Substitutions in an antibody Fv against a Eubacterium zinc ribbon protein

The starting design is an antibody Fv modelled against a zinc ribbon domain-containing protein from Eubacterium, where it sits mainly on a cysteine-rich stretch near the C-terminus. All structures here are computer-generated, and every outcome is predicted from them rather than measured.

Target: MRDAKNNIETGFSARAKTYFKKGSLFSKDKTFDGELKSLRRVVRKNAEDSESRKHYSYHTFVIKKGSREMTYVFKGHPEMDFTQYFKKGELVRHHAGYEIPEKYDKTEDDEILCIICGEFSPVDKNQCPYCGGVLLK

Starting design: VH: EVQLVQSGAEVKKPGSSVKVSCKASGGTSNIGPTSWVRQAPGQGLEWMGGIGPRSGAANYAQKFQGRVTITADESTSTAYMELSSLRSEDTAVYYCARERINGGIPSISWGQGTLVTVSS VL: NFMLTQPHSVSESPGKTVTISCTRSSGKRFKQYNYWYQQRPGSAPTTVIYRTNYLASGVPDRFSGSIDSSSNSASLTISGLKTEDEADYYCQSRNISTFQHVFGGGTKLTVL

Backbone model:
């Protein structure tokens, strides 16, 4: 089912087939569907990058695939905060090569999260205005 | 580290078209848009347009709408800019700039520039 | 769209601090879209600042970017000025509503 007014599909976006790779047979990182068990956000300096001394946000997604838990960490600018966009327990799709998962249900969202760069885009855009990537809506 | 290599200098007549290439080597999967920026002699930088990753969707500066076409070939990691109906005022160095996105903080690399001279 | 205004030129002595301004005409600015580029004579531009205040790799920490909260402007500040800092400097911002990228007119920095 699709929200024709805002061109937002119910469920995972069909646009991913055209624009996002499935995982390769030789990669451990495979695209899969799962339950978002938790999302935690921490803002801290990156001790390993002593030259910058800049603060970064770290979003840790724990996604349950059956009996297994998969953990993904998105490192971004300190102002990024995804914690209000996701709900614990919701169905998500992990896309191979990307730490931010796609939500299954986006029909009530005022913004779309770009899984490529982590910026929020107006819901009426088909392309991320920050990185140019396809929005999964 | 992404390196961007552009096609060589061109001399063109008024009314013709030019197509400049920008090939990326190295790099990773989180590639953002490729932008085209020109600089006329003694002048500043002027954005012409850009193309997003994988989508093929291009956006153009209003000044160039209708004369510029920006495309990409993902299989060769090459972007193209074609400018039509050339005038002497289009004499400039044309740069490509490509963003690499790492955690929402882009790394922006610049090509070496391509001189396009439009003269009769 | 909006315009970005920079001083045409600035000059300062080695060891001193210089600030280059970049003022947006419409009174609105989104921090994550402000960028600074350096261009030496005869060379392609190089990136100095991403997103207002993030230094590009290899750029000395005497370079910094900022936003003036009381005005609609961004600034590039160079402390401990060196002769190799002599270059043209361009600010850039992006309009997310129109997908336009806007450059300032550029500032020639002279180190006397």
């Amino acid at each position: 089912m699709r929200d024709a007014k805002n061109n937002i599909e119910t469920g995972f976006s069909a646009r991913a087939k055209t624009y996002f790779k499935k995982g390769s047979l030789f990669s451990k990182d495979k695209t899969f569907d799962g339950e978002l068990k938790s999302l935690r956000r921490v803002v801290r300096k990156n001790a390993e990058d002593s030259e910058s001394r800049k603060h970064y946000s770290y979003h840790t997604f724990v996604i349950k695939k059956g009996s297994r838990e998969m953990t993904y960490v998105f490192k971004g600018h300190p102002e990024m905060d995804f914690t209000q966009y996701f709900k614990k327990g919701e169905l998500v799709r992990h896309h191979a090569g990307y730490e931010i998962p796609e939500k299954y249900d986006k029909t009530e969202d005022d913004e779309i999260l770009c899984i490529i760069c982590g910026e929020f885009s107006p819901v009426d855009k088909n392309q991320c205005p920050y990185c140019g990537g396809v929005l999964l809506k | 580290e992404v390196q961007l290599v552009q096609s060589g200098a061109e001399v063109k007549k008024p009314g013709s078209s030019v197509k400049v290439s920008c090939k990326a080597s190295g790099g990773t999967s989180n590639i953002g848009p490729t932008s085209w920026v020109r600089q006329a002699p003694g002048q500043g930088l002027e954005w012409m347009g850009g193309i997003g990753p994988r989508s093929g969707a291009a956006n153009y500066a209003q000044k160039f709408q209708g004369r510029v076409t920006i495309t990409a070939d993902e299989s060769t990691s090459t972007a193209y800019m074609e400018l039509s109906s050339l005038r002497s005022e289009d004499t400039a160095v044309y740069y490509c700039a490509r963003e690499r996105i790492n955690g929402g903080i882009p790394s922006i690399s610049w090509g070496q520039g391509t001189l396009v001279t439009v003269s009769s | 769209n909006f315009m970005l205004t920079q001083p045409h030129s600035v000059s300062e002595s080695p060891g001193k601090t210089v600030t280059i301004s970049c003022t947006r005409s419409s009174g609105k600015r989104f921090k994550q879209y402000n960028y600074w580029y350096q261009q030496r004579p005869g060379s392609a531009p190089t990136t100095v600042i991403y997103r207002t205040n993030y230094l590009a790799s290899g750029v000395p920490d005497r370079f910094s970017g900022s936003i003036d909260s009381s005005s609609n402007s961004a600034s590039l500040t160079i402390s401990g000025l060196k002769t190799e800092d002599e270059a043209d400097y361009y600010c850039q911002s992006r309009n997310i509503s129109t997908f336009q990228h806007v450059f300032g007119g550029g500032t020639k920095l002279t180190v006397l």

Numbering is sequential along each chain. Binder residues are marked VH or VL, and all others belong to the target.

VH Pro33, VH Pro53 and VH Ile101 together cover Cys117 and the loop from Cys131 to Gly133. Beside them, VL Tyr33, VL Ile96 and VL Phe99 gather around Pro129 and Tyr130. VH Asn59 hydrogen-bonds to Gln127, while VH Ile105 and VL Tyr54 reach another patch at His77. Each step is compared with the reference, the best design so far.

1. Problem: What does VL R94Y in CDR-L3 do? Solution: The design ranks worse, and the substitution is dropped. The arginine hydrogen-bonds to the backbone of Tyr130, whereas the tyrosine variant cannot be placed reliably on the target. A rigid ring may fit poorly where a flexible side chain reaches in, though there are no dependable new contacts to confirm this.

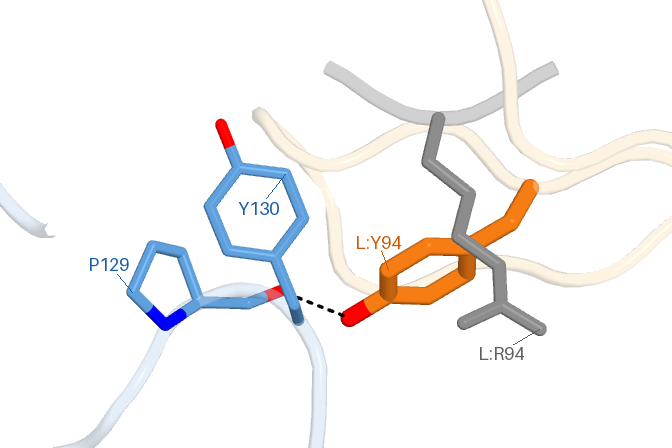
VL R94Y is shown with the old side chain gray, the new one orange, and target Pro129 and Tyr130 blue. The close-ups each come from a single predicted structure, whose polar contacts are dashed; the description keeps to bonds found in a majority of the models.

2. Problem: How does VL Q32Y + VL Y33L in CDR-L1 fare? Solution: It ranks about the same, so the reference stays. VL Gln32 only grazes Tyr130, and its replacement finds no lasting partner. VL Leu33 rests against Tyr130 as the tyrosine did, suggesting that an aliphatic side chain can supply this contact. Elsewhere, VH Ser55 leaves Tyr19. The two substitutions could also be offsetting each other.

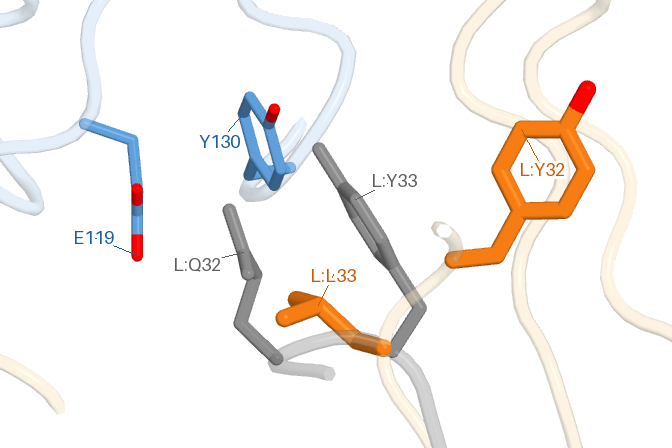
VL Q32Y + VL Y33L is shown with target Glu119 and Tyr130.

3. Problem: What follows from VH P53R in CDR-H2? Solution: The variant ranks far worse and is discarded. The proline lies against Gly132 and Gly133, and with arginine no convincing arrangement of the complex emerges. Glycines allow a close approach to the backbone, which probably suits a compact ring better than a long, charged side chain.

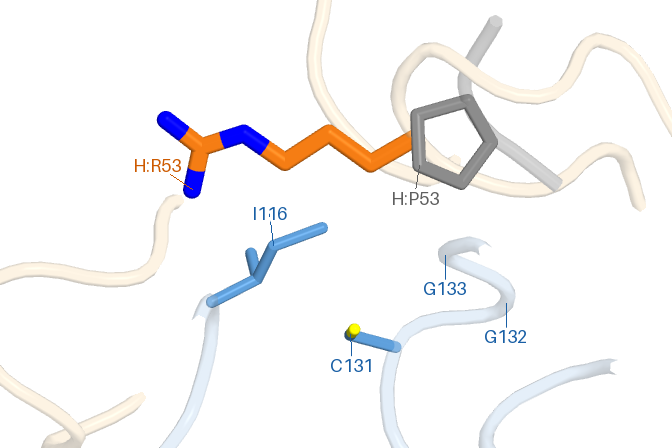
VH P53R appears beside target Ile116, Cys131, Gly132 and Gly133.

4. Problem: What happens with VH N102W + VL F99V, in CDR-H3 and CDR-L3? Solution: This pair ranks far worse and is not kept. In the reference, VH Asn102 brushes Lys75, and VL Phe99 lies against Lys125 and Pro129. The variant's placement is uncertain. Added bulk in one loop, lost ring surface in the other, or both could be responsible.

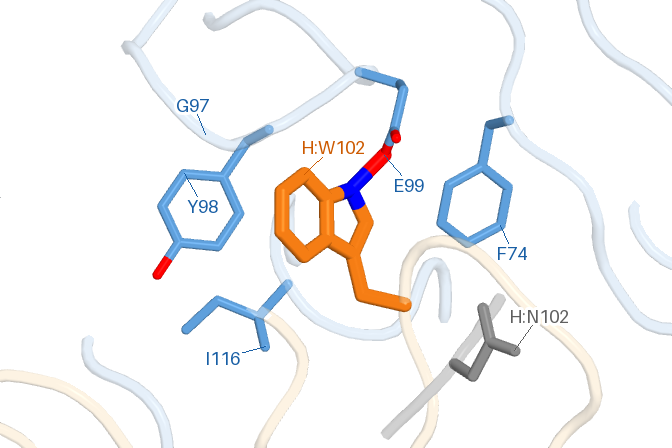
VH N102W is drawn with target Phe74, Gly97, Tyr98, Glu99 and Ile116.

5. Problem: How does VH P33L + VL F30R, in CDR-H1 and CDR-L1, compare? Solution: It ranks better and becomes the reference. VH Pro33 simply rests on Cys131, while VH Leu33 forms a backbone-to-backbone hydrogen bond with it. Leucine has the amide hydrogen that proline lacks, a plausible source of the gain. VL position 30 has no stable target contact either way, but its contribution cannot be separated. VL Tyr54 also gains a hydrogen bond to Glu79. VH Ser55 leaves Tyr19, and VL Arg94 loses its bond to Tyr130, which therefore seems dispensable.

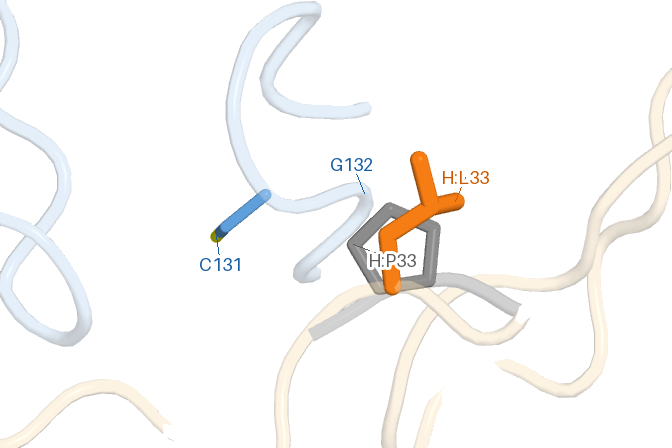
VH P33L is shown next to target Cys131 and Gly132.

6. Problem: Where does VH R54V + VL F99A, in CDR-H2 and CDR-L3, land? Solution: It ranks worse, leaving the reference unchanged. VH Arg54 hydrogen-bonds to Tyr98 in the reference, whereas the nonpolar valine leans on Tyr19. VL Ala99 gives up the ring's contacts with Lys125, Gln127 and Pro129. Either loss may matter, and the returning bond from VL Arg94 to Tyr130 does not compensate.

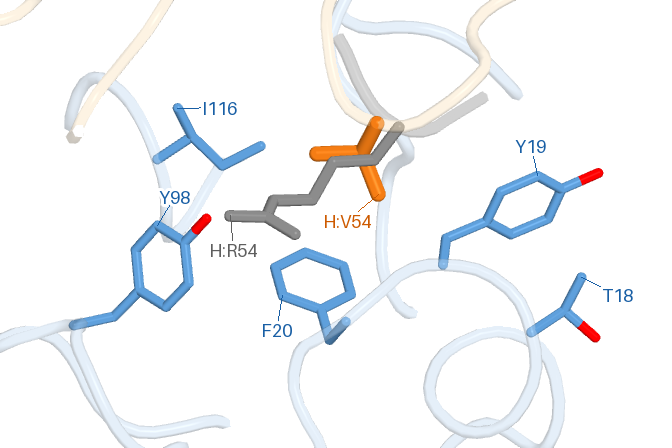
VH R54V appears with target Thr18, Tyr19, Phe20, Tyr98 and Ile116.

7. Problem: What is the effect of VH G32A + VH G104A, in CDR-H1 and CDR-H3? Solution: The design ranks worse, so both glycines stay. VH position 32 loses its faint contact with Cys131. VH Gly104 skims Phe74, Lys75, His77, Met80 and Cys117, while the alanine settles against Lys75. The backbone bond between VH Leu33 and Cys131 also disappears. One or both added methyl groups may disturb a loop shape that glycine permits.

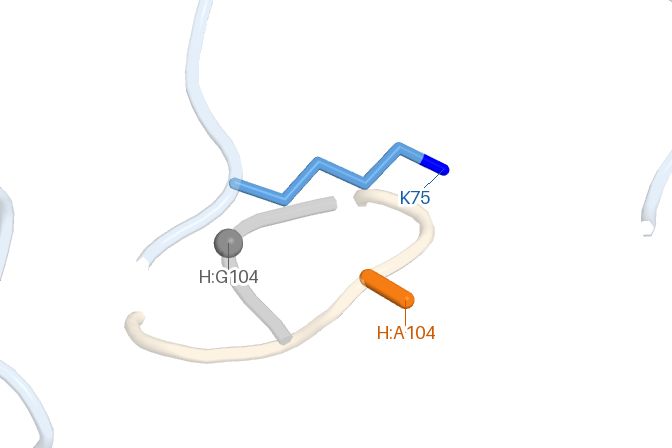
VH G104A is shown near target Lys75, with the old binder superposed on the new pose.

8. Problem: What does VL Q32Y in CDR-L1 do alone? Solution: It ranks better and is carried forward. Neither glutamine nor tyrosine holds a lasting target contact here. Elsewhere, VL Ile96 gains contact with Pro122, and VH Ile101 loses contact with Cys131. The contacts do not clearly explain the gain, although an indirect adjustment of the neighbouring CDR-L3 is possible.

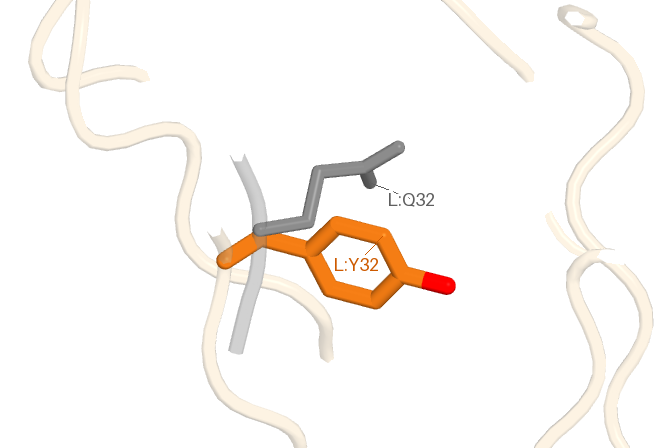
VL Q32Y is shown with no target residue near enough to draw.

9. Problem: How does the design respond to VH A57I + VL F99A, in CDR-H2 and CDR-L3? Solution: It ranks far worse, and neither substitution is retained. The backbone of VH Ala57 hydrogen-bonds to Gln127, which VL Phe99 also touches along with Lys125 and Pro129. The variant has no trustworthy placement. Crowding Gln127 with isoleucine while removing the nearby ring could unsettle this region, but the effects cannot be told apart.

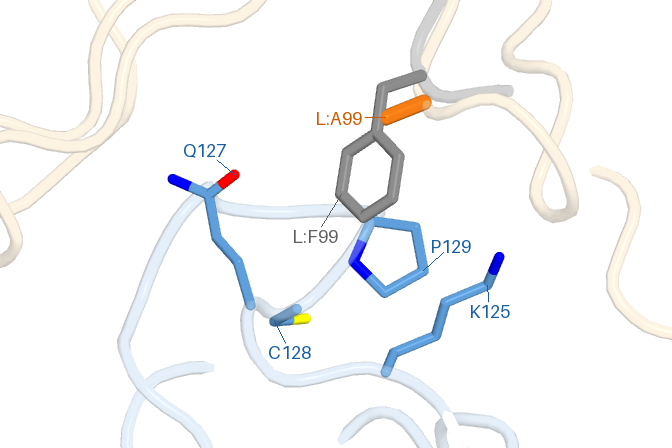
VL F99A is drawn with target Lys125, Gln127, Cys128 and Pro129.

10. Problem: What comes of VH G103D in CDR-H3? Solution: The result ranks worse and is set aside. The glycine lightly touches Phe74, Lys75, Ile116 and Cys117. Aspartate forms a salt bridge with Lys75, and other VH residues gain contacts with Ile116, Tyr98 and Phe74. However, VH Ile105 leaves Gly76 and His77, and VL Ile96 leaves Pro122. The new charge pair seems to come at the cost of more useful packing.

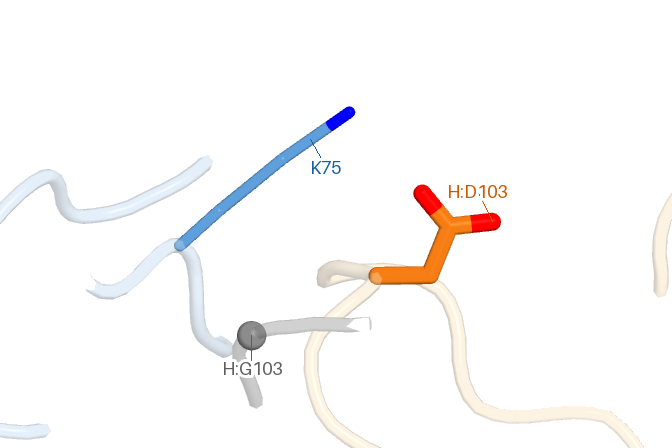
VH G103D is shown beside target Lys75, with the old binder overlaid on the new pose.

11. Problem: How does VL S97P in CDR-L3 fare? Solution: Proline ranks worse, so serine remains. The serine makes a backbone hydrogen bond to Lys125, which proline merely grazes, and VL Ile96 loses Pro122. Proline restricts the backbone and cannot donate a hydrogen bond, either of which could spoil this loop's fit.

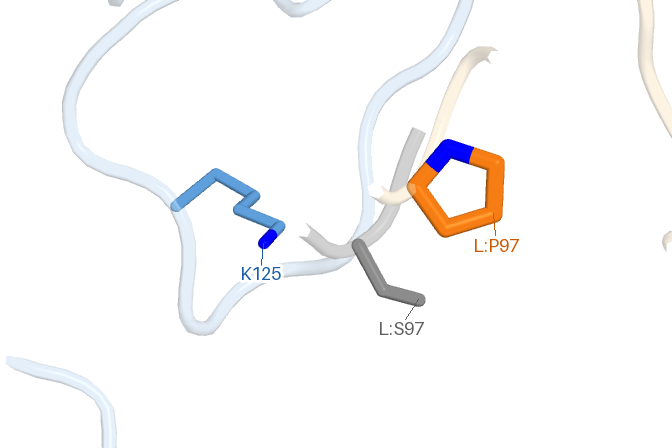
VL S97P appears next to target Lys125.

12. Problem: What does VL R51N in CDR-L2 change? Solution: The design ranks far worse, and arginine is retained. In the reference it forms a salt bridge with Glu119. The shorter, neutral asparagine only brushes His77. Loss of the charge pair is the likely cause, and VL Arg94 regaining its bond to Tyr130 does not rescue the design.

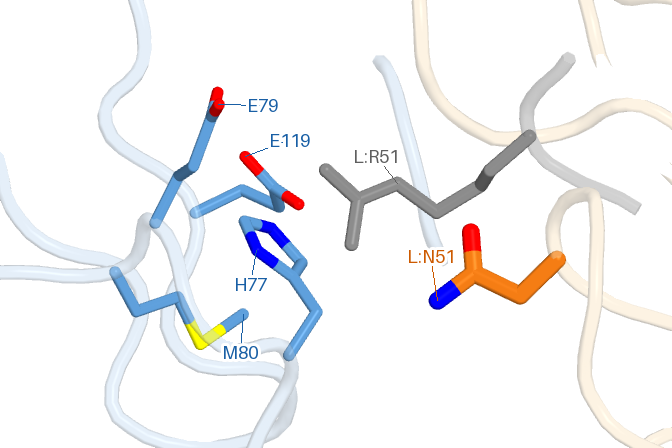
VL R51N is shown with target His77, Glu79, Met80 and Glu119.

13. Problem: What happens with VH G52T in CDR-H2? Solution: Threonine ranks far worse and is rejected. The glycine sits just within reach of Gln127, Cys131 and Gly132, and the variant yields no reliable complex. There is probably too little room for a branched side chain. Light contact need not mean there is space to fill.

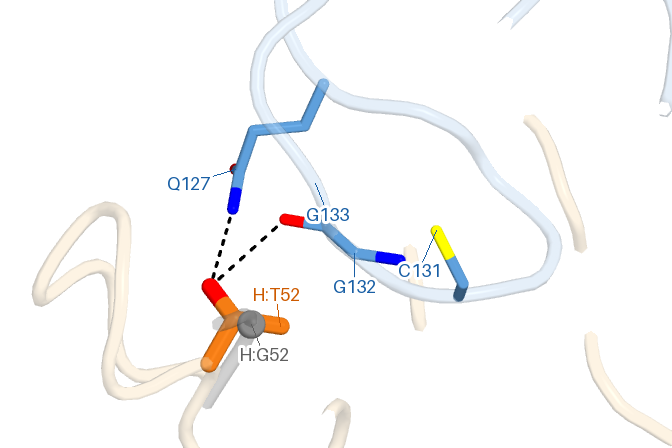
VH G52T is drawn beside target Gln127, Cys131, Gly132 and Gly133.

14. Problem: Where does VH P106L in CDR-H3 land? Solution: It ranks better and becomes the reference. Neither residue keeps a contact with the target, but the surroundings change. The backbone of VH Gly104 and the framework residue VL Tyr50 gain hydrogen bonds to His77, and VL Arg51 now rests against Cys117. VL Tyr54 loses its bond to Glu79. Releasing proline's constraint plausibly lets the loop settle more snugly around His77.

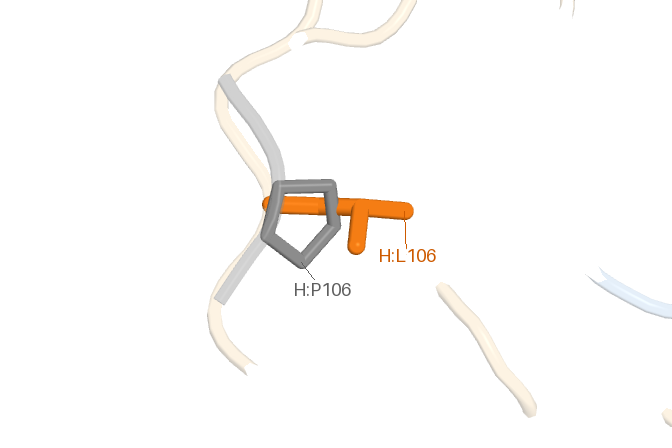
VH P106L is shown with no target residue close enough to include.

15. Problem: What is the effect of VL I96A + VL F99A in CDR-L3? Solution: The pair ranks far worse and is dropped. VL Ala96 still meets Pro129 and Tyr130 but misses Pro122, and VL Ala99 loses Lys125, Gln127 and Pro129. VH Asn59 lets go of Gln127, VH Ile105 leaves His77, and VL Tyr33 switches its hydrogen bond from the Pro129 backbone to Glu119. Together, the larger hydrophobic side chains appear to steady both chains on the target.

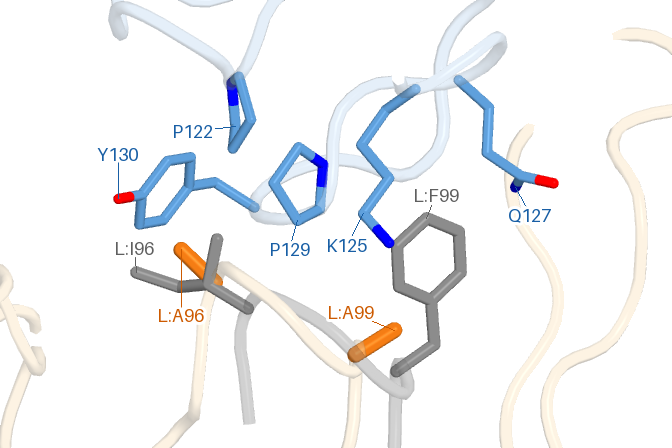
VL I96A + VL F99A appears with target Pro122, Lys125, Gln127, Pro129 and Tyr130.

16. Problem: How does VH N30S + VL I96V, in CDR-H1 and CDR-L3, compare? Solution: It ranks worse, and the reference stands. VH position 30 has no consistent target contact before or after. VL Val96 keeps Pro129 and Tyr130 but, like alanine, misses Pro122. VL Arg51 loses its packing against Cys117 and Tyr130, and VL Tyr33 again trades Pro129 for Glu119. Restored hydrogen bonds to Tyr98 and Glu79 do not make up the difference. Isoleucine's extra reach probably matters, though it is not tested alone.

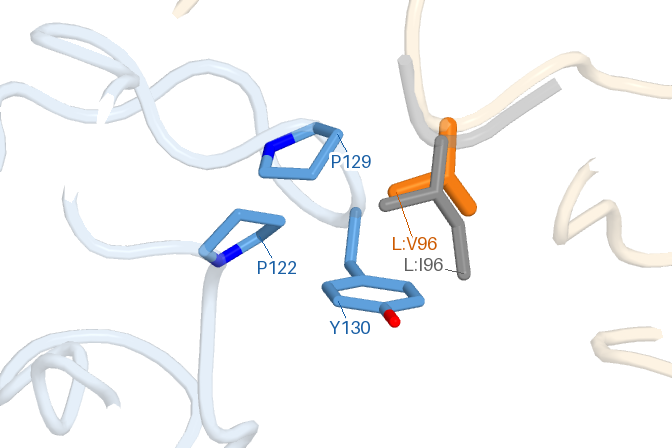
VL I96V is shown near target Pro122, Pro129 and Tyr130.

17. Problem: What follows from VL Y33G + VL F99A, in CDR-L1 and CDR-L3? Solution: This variant ranks far worse and is not kept. VL Tyr33 hydrogen-bonds to the Pro129 backbone and lies against Tyr130, while VL Phe99 covers Lys125, Gln127 and Pro129. With both rings gone, the binder cannot be positioned with confidence. Too little surface probably remains to hold this target loop, but the share of each substitution is unknown.

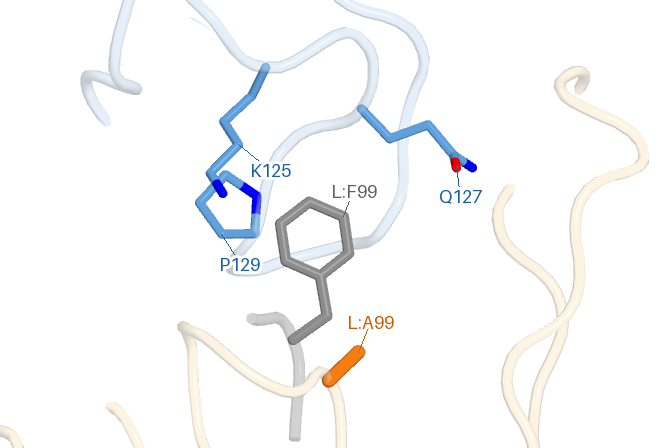
VL F99A is drawn with target Lys125, Gln127 and Pro129.

The best design overall comes from step 14. It carries VH P33L + VH P106L + VL F30R + VL Q32Y, ranks far better than the start, and has a confidently predicted interface.

Final design: VH: EVQLVQSGAEVKKPGSSVKVSCKASGGTSNIGLTSWVRQAPGQGLEWMGGIGPRSGAANYAQKFQGRVTITADESTSTAYMELSSLRSEDTAVYYCARERINGGILSISWGQGTLVTVSS VL: NFMLTQPHSVSESPGKTVTISCTRSSGKRRKYYNYWYQQRPGSAPTTVIYRTNYLASGVPDRFSGSIDSSSNSASLTISGLKTEDEADYYCQSRNISTFQHVFGGGTKLTVL

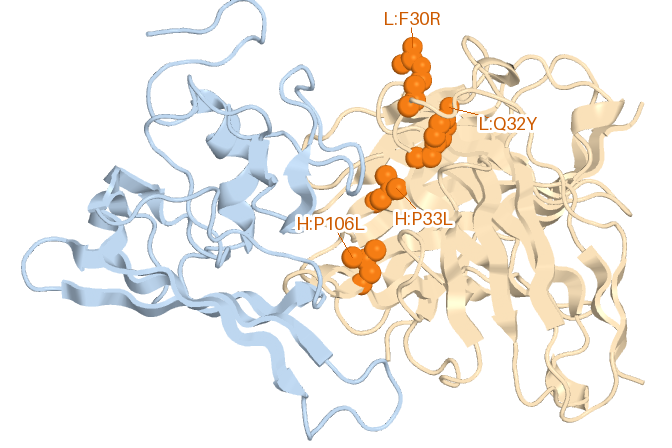
The whole final complex is shown with the target pale blue, the binder pale orange, and side chains that differ from the start as orange spheres.

The predictions favor a binder that wraps the target's Pro122 to Gly133 stretch in hydrophobic side chains. VL Ile96 reaches Pro122 where shorter residues do not, and VL Phe99 spans Lys125, Gln127 and Pro129. Every variant that shrinks this phenylalanine ranks worse, though always with a second substitution. VL position 33 appears to need bulk against Tyr130, from tyrosine or possibly leucine. VH Leu33 covers Cys131, compact VH Pro53 fits against the target's glycines, and VH Ile101 meets nearby Ile116 and Cys117.

Among polar contacts, the predictions most clearly favor a long, positive side chain at VL position 51 opposite Glu119, followed by the backbone bond from VL Ser97 to Lys125. VH Asn59 bonds to Gln127, and VH Gly104, VH Ile105, VL Tyr50 and VL Tyr54 surround His77, although none of these is varied alone. Leucine at VH position 106 and tyrosine at VL position 32 are favored without direct contact, perhaps by shaping loops.

For predicted binding, the changes to avoid are added bulk at VH positions 52 and 53, tyrosine at VL position 94, proline at VL position 97, and trimming the hydrophobic residues of CDR-L3. The glycines at VH positions 103 and 104 also seem best kept, since even a new salt bridge from this loop ranks worse when the surrounding packing is lost.